Scientist: The target is a PTS EIIA type-2 domain-containing protein from Paraclostridium. Its site spans helices and loops, with hydrophobic, polar and charged side chains.

Target sequence: MIVNKNLKAKDQIDVLYKIADIAKENKIVNCSRTYLKGLLEREKQFSTGIGNGIAIPHCRCDVVNEIEIIICALGEPIDWNSIDNEPVDLVIALAIPNKNINHEYLSIISKLARLLMDENYVNELKSFKDEKDIIRKIKSTIK

Our starting minibinder, 65 residues long: GLSFREEAEKMIADNEKRLKELIEAGDPKYKKEINELKGIIITLYVLIGGLFNDISMVMDYIKKQ

In silico complex, binder last:
Amino acid sequence: MIVNKNLKAKDQIDVLYKIADIAKENKIVNCSRTYLKGLLEREKQFSTGIGNGIAIPHCRCDVVNEIEIIICALGEPIDWNSIDNEPVDLVIALAIPNKNINHEYLSIISKLARLLMDENYVNELKSFKDEKDIIRKIKSTIK
Amino acid sequence: GLSFREEAEKMIADNEKRLKELIEAGDPKYKKEINELKGIIITLYVLIGGLFNDISMVMDYIKKQ
């Protein structure tokens, strides 16, 4: 799990580009360009902006080594074509391997969907000053 | 056990059943929980549809809302 607070970006593509770089730098993916292409192709199908300032970009890609979560708090809100037509200030990216997925992944997804709809939980995540505290909070909750 | 896809479909169905129960209760005190459940269900469709490369599930759900 990787957290980046105050990610500065011009637009959605720039956010996804920087997330793909973070994924490569942390050995989450073998190729940043392939992961970025997958994220963009997924966005074209249906926006991952689920409302309330949150986006959940994801890709099930061959270049992903293990399932991982990359969390970015945006310095400025960015248009994401969200279902509520509001800009995004919190991005939770999923890198998903193309190998067989098991019930553990579904458990993570289910818990994440519930927590992201809890306004108090989301506001608490945004309020932490230390990235390590954000990681600790999410790990304790999705376990 | 169930296949991975069957587990994912059951997870969505369980949340949809809960939503239906709260709507049928008709009590205004559930309004916030109903709205949160709608968001949870959409989020599950978005994530699970992406997982299986089958976004039609999401599009069909959105059409019915």

Colleague: The structures and binding effects here are all computed, and none is measured experimentally.

Scientist: What does A8M, in the binder's first helix, do?

Colleague: Predicted affinity falls. Ala8 rests against the target's Leu106, and methionine may be too long for that space. The variant cannot be placed reliably on the target, so there are no new contacts to confirm this.

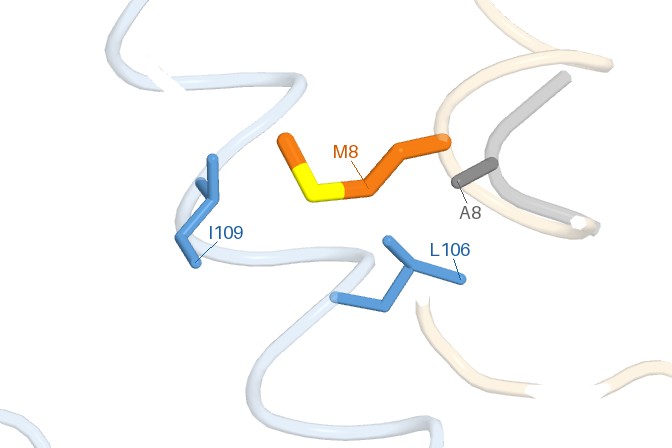
A8M with target Leu106 and Ile109, showing the old side chain in gray, the new one in orange and target residues in blue. Each close-up shows one of several predicted models, with close polar atoms joined by dashes; the text goes by what most predictions agree on, which may be fewer bonds.

Scientist: And F4W together with A8E, in the same helix?

Colleague: The pair underperforms the start in silico. Trp4 meets the same target residues as Phe4, namely Ile101, Asn102 and Leu106, but Glu8 only grazes Leu106. A carboxylate is plausibly a poor neighbor for leucine, although either substitution could be responsible.

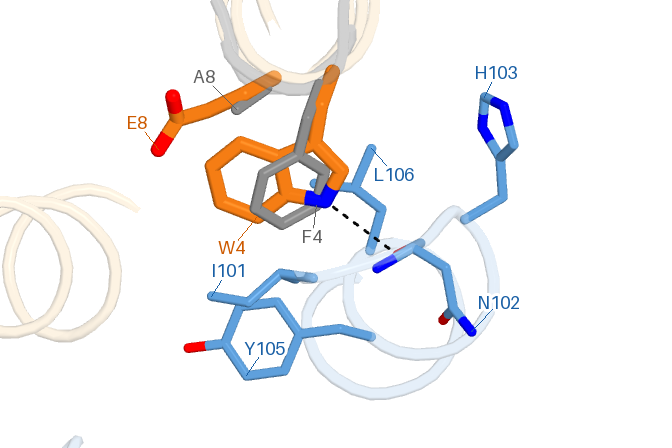
F4W and A8E with target Ile101, Asn102, His103, Tyr105 and Leu106.

Scientist: What about T43K, in the second helix?

Colleague: Predicted affinity drops. Thr43 lies against the target's Ile50 and Ala113, a nonpolar spot that probably suits a short side chain better than a long, charged one. The lysine variant yields no trustworthy bound structure to check.

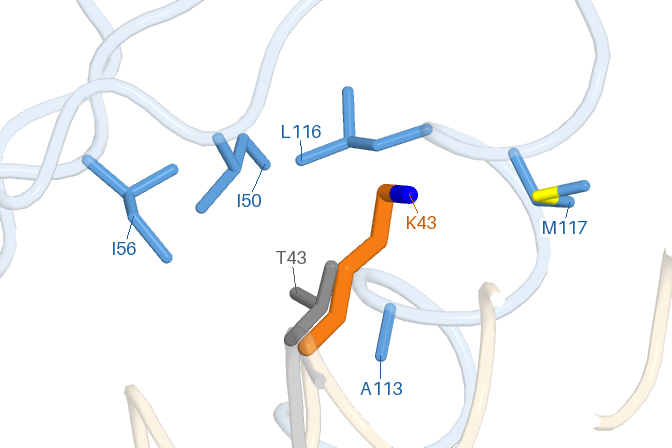
T43K with target Ile50, Ile56, Ala113, Leu116 and Met117.

Scientist: How does N15D, in the first helix, fare?

Colleague: Predicted affinity rises sharply. Asn15 hydrogen-bonds to the target's Arg114, whereas Asp15 forms a salt bridge with it. Aspartate adds a complementary charge at nearly the same size, which likely explains the gain. Elsewhere, binder Asn53 gains a hydrogen bond to target Gln45, and binder Leu51 loses contact with target Ile101. This variant becomes the working design.

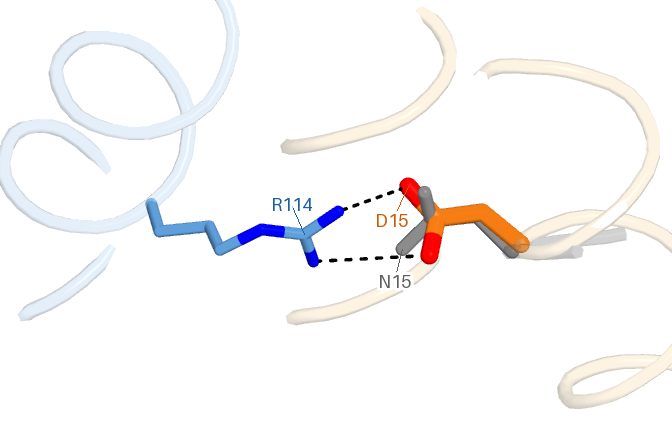
N15D with target Arg114.

Scientist: Suppose we add F4E, along with M59K in the third helix?

Colleague: That outperforms the working design in silico, and both substitutions are kept. Glu4 gives up phenylalanine's contacts with target Asn102 and Leu106, but forms a salt bridge with Arg60, touches Asn100 and Ile101, and hydrogen-bonds to the Ile101 backbone. Lys59 leans on target Phe46, as methionine does. The new polar contacts may help, but neither substitution is tested alone.

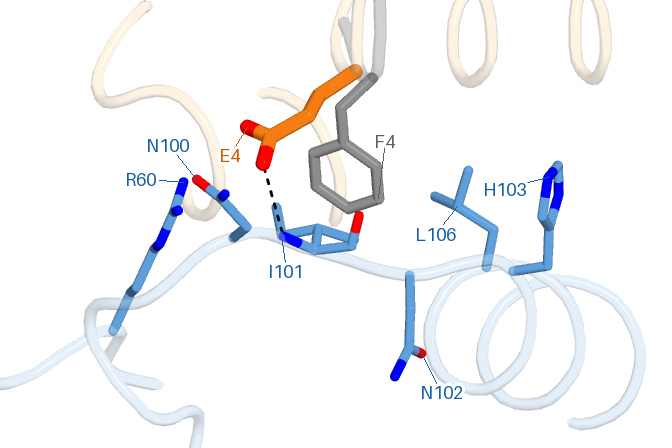
F4E with target Arg60, Asn100, Ile101, Asn102, His103 and Leu106.

Scientist: What happens with A8K?

Colleague: It underperforms in silico. Alanine's contact with target Leu106 disappears, and lysine finds no lasting partner. Binder Glu4, Val46 and Leu51 also lose contacts. Every larger residue tried at position 8 belongs to a poorer variant, suggesting that a small side chain fits best.

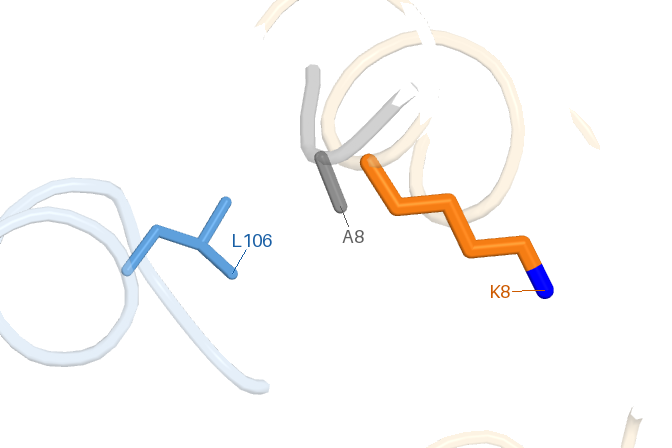
A8K with target Leu106.

Scientist: And I48F, in the second helix?

Colleague: Predicted affinity rises. Ile48 hardly reaches target Leu106, while Phe48 settles against both Leu106 and Ile109, so the ring seems to fill spare hydrophobic space. Binder Glu4 picks up target Asn102 but loses its salt bridge, its backbone hydrogen bond and its Asn100 contact, which suggests those are dispensable here. Phe48 joins the working design.

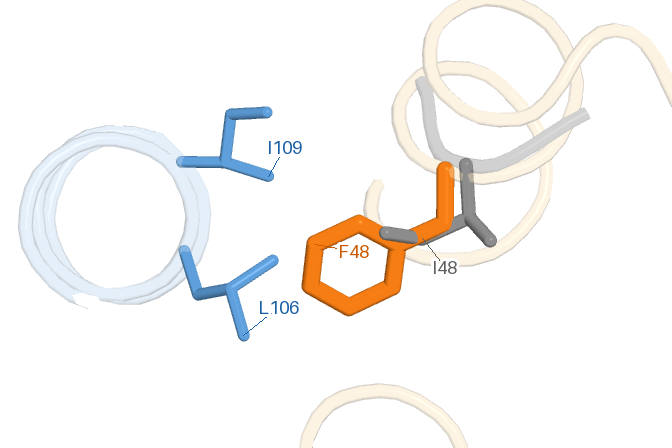
I48F with target Leu106 and Ile109.

Scientist: What does E36L do, earlier in that helix?

Colleague: It lowers predicted affinity. Glu36 only brushes target Met117, and leucine makes fuller contact with it. That looks chemically favorable, so the contacts don't explain the result.

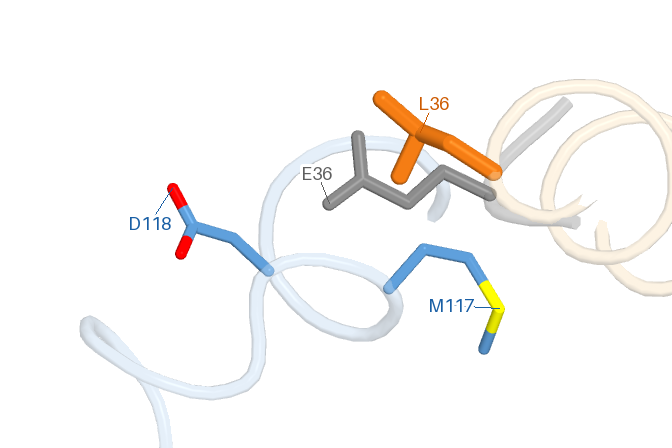
E36L with target Met117 and Asp118.

Scientist: How about L51S, toward the end of the second helix?

Colleague: The variant underperforms in silico. Leu51 nestles against target Ile96 and Ile101. Serine keeps the backbone hydrogen bond to target Arg60 and newly touches and hydrogen-bonds to Tyr105, but leaves both isoleucines. The polar bond apparently doesn't repay the lost hydrophobic contact.

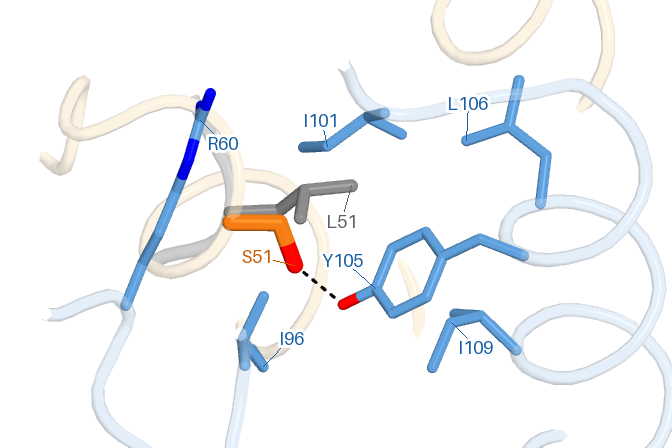
L51S with target Arg60, Ile96, Ile101, Tyr105, Leu106 and Ile109.

Scientist: And I40R, also in the second helix?

Colleague: Predicted affinity falls steeply. Ile40 covers target Ala113, Arg114 and Met117. Arginine loses Met117 and brings a positive charge close to Arg114, whose salt bridge with binder Asp15 disappears. Binder Glu4 and Leu44 lose contacts too. Repulsion and the broken bridge probably compound each other.

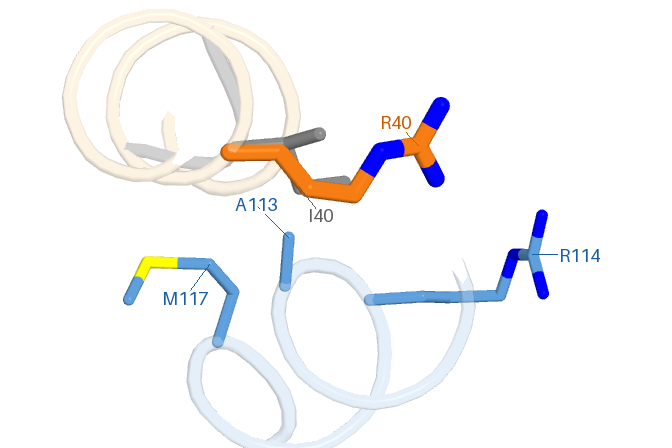
I40R with target Ala113, Arg114 and Met117.

Scientist: What comes of nearby I42Q?

Colleague: Predicted affinity is essentially unchanged, so Ile42 stays. Both side chains touch target Ile83. Glutamine adds a hydrogen bond to the backbone of target Ile50, while binder Val46 loses contact with target Thr48. The cost of stripping water from the amide may offset the new bond.

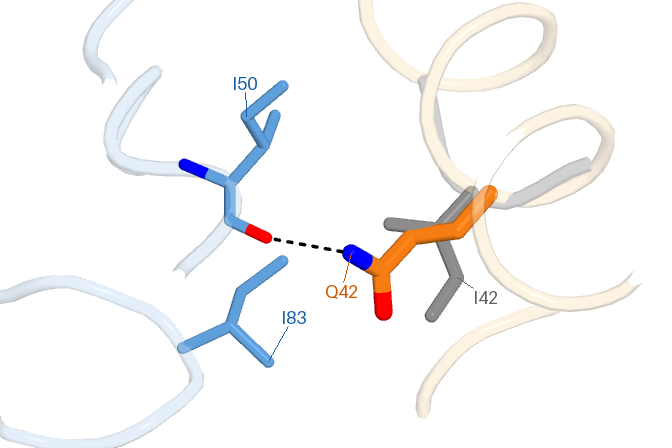
I42Q with target Ile50 and Ile83.

Scientist: Back in the first helix, what about D15W?

Colleague: It underperforms the working design in silico. Tryptophan lies against target Arg114 but cannot form aspartate's salt bridge. Since both neutral residues seen here trail aspartate, charge appears to matter more than bulk.

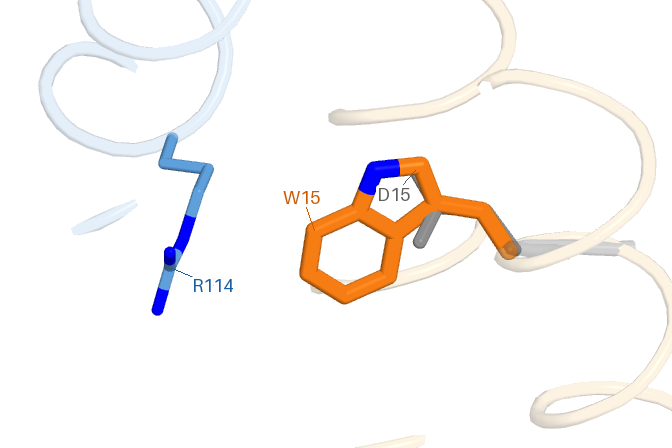
D15W with target Arg114.

Scientist: What if G50D in the second helix is paired with I55Y in the third?

Colleague: There is a large fall in predicted affinity. Gly50 skims target Arg42 and His58, while Asp50 only skims Arg42, with no salt bridge. Tyr55 retains isoleucine's contacts with target Gln45 and Phe46 and also reaches Arg42, forming a hydrogen bond. Among other shifts, binder Glu4 regains its bridge to target Arg60, but binder Leu51 loses its backbone bond to that arginine, and binder Leu44 loses target Ile109. Added bulk may shift how the binder sits, though the blame can't be assigned to either substitution.

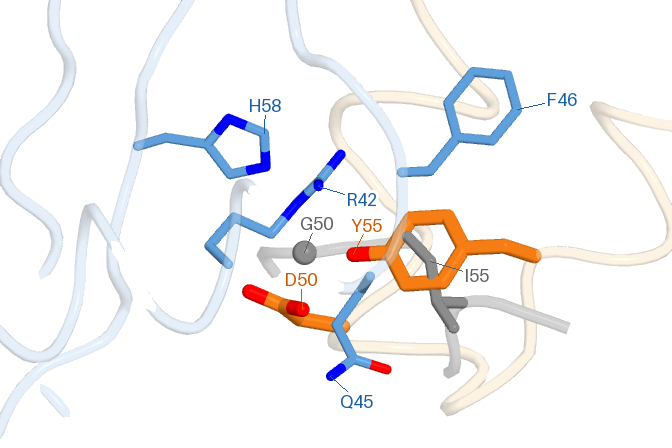
G50D and I55Y with target Arg42, Gln45, Phe46 and His58.

Scientist: And L44V with G50A, both in the second helix?

Colleague: This pair underperforms by a wide margin in silico. In the working design, Leu44 sits against target Ile109, Ser110 and Ala113. Valine is shorter and less suited to a helix, and alanine may crowd the spot near target Arg42 and His58. Both ideas are tentative, since the substitutions come together and the modelled complex is unreliable.

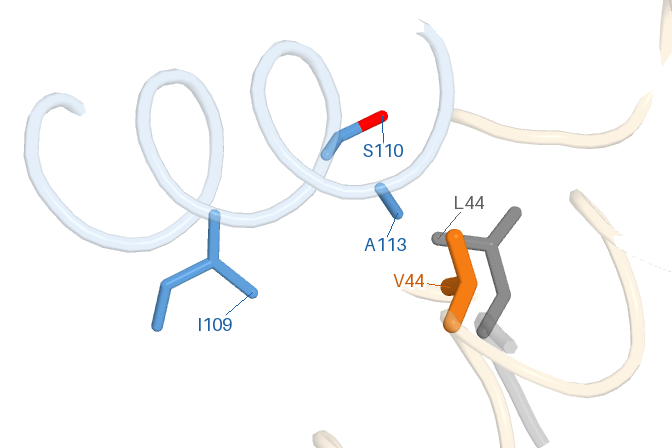
L44V with target Ile109, Ser110 and Ala113.

Scientist: How does L51F compare?

Colleague: Predicted affinity falls. Phenylalanine preserves leucine's contacts with target Ile96 and Ile101 and the backbone bond to Arg60, so the local contacts offer no explanation. Binder Leu44 and Phe52, however, lose target Ile109 and Ile101 respectively, even as binder Glu4 recovers its polar bonds. The ring may displace its neighbors.

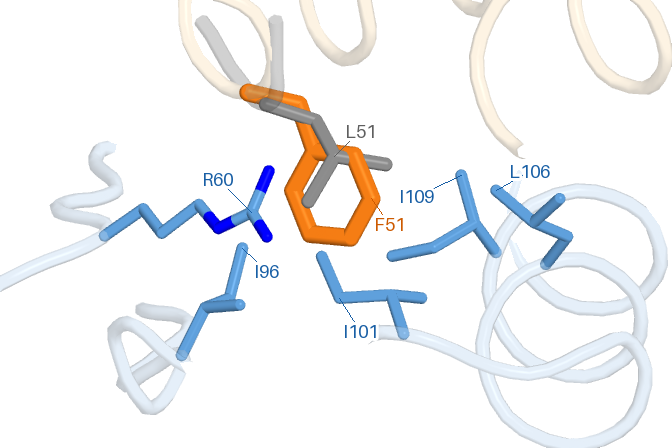
L51F with target Arg60, Ile96, Ile101, Leu106 and Ile109.

Scientist: What about E36S?

Colleague: It performs about the same in silico, and Glu36 stays. Serine, like glutamate, scarcely meets target Met117, so this position seems to need no negative charge.

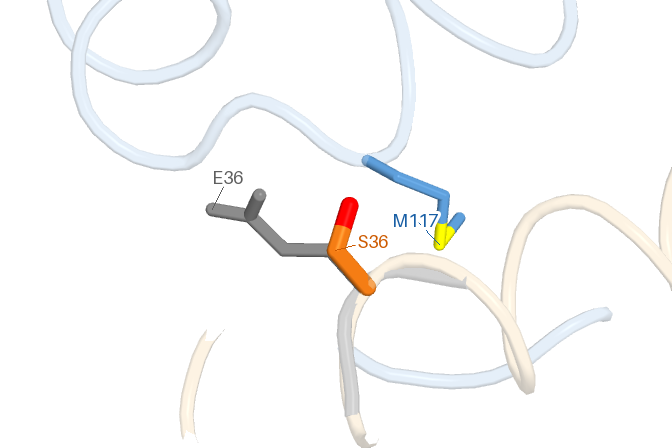
E36S with target Met117.

Scientist: Which design comes out best overall?

Colleague: The working design carrying F4E, N15D, I48F and M59K. It far outperforms the start in silico, and its interface is predicted with confidence.

Final sequence: GLSEREEAEKMIADDEKRLKELIEAGDPKYKKEINELKGIIITLYVLFGGLFNDISMVKDYIKKQ

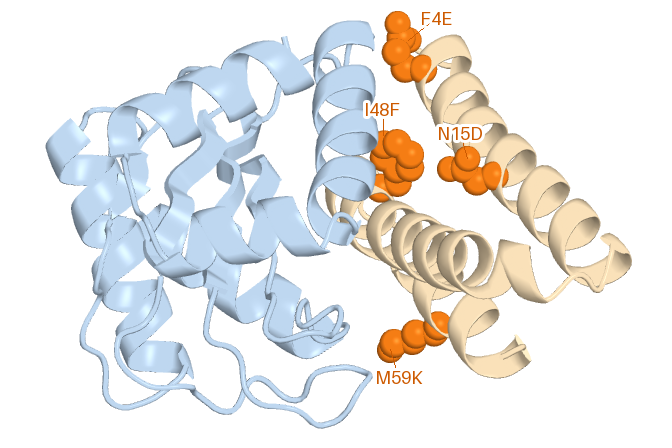
The final complex, with the target pale blue, the binder pale orange and the side chains that differ from the start as orange spheres.

Scientist: So what does this target want from a binder?

Colleague: The predictions favor a largely hydrophobic second helix at the center. Binder Ile40, Thr43 and Leu44 surround target Ala113, Leu47 and Phe48 meet target Ile109, and Leu51 covers target Ile96 and Ile101. Backbone hydrogen bonds link binder Val46 to target Arg42 and His58, and binder Leu51 to target Arg60. An aromatic ring is favored at position 48, but leucine at 51.

On the flanks, they favor aspartate at binder position 15, facing target Arg114. Binder Ile55, Val58, Lys59 and Ile62 offer aliphatic surface to target Phe46, though Glu4 and Lys59 are supported as substitutions only together. Position 36 tolerates serine, and 42 glutamine.

The predictions disfavor positive charge at binder positions 40 and 43, larger residues at 8, and leucine at 36. Keeping Gly50, Leu44 and Ile55 also looks prudent, although that evidence comes only from paired substitutions.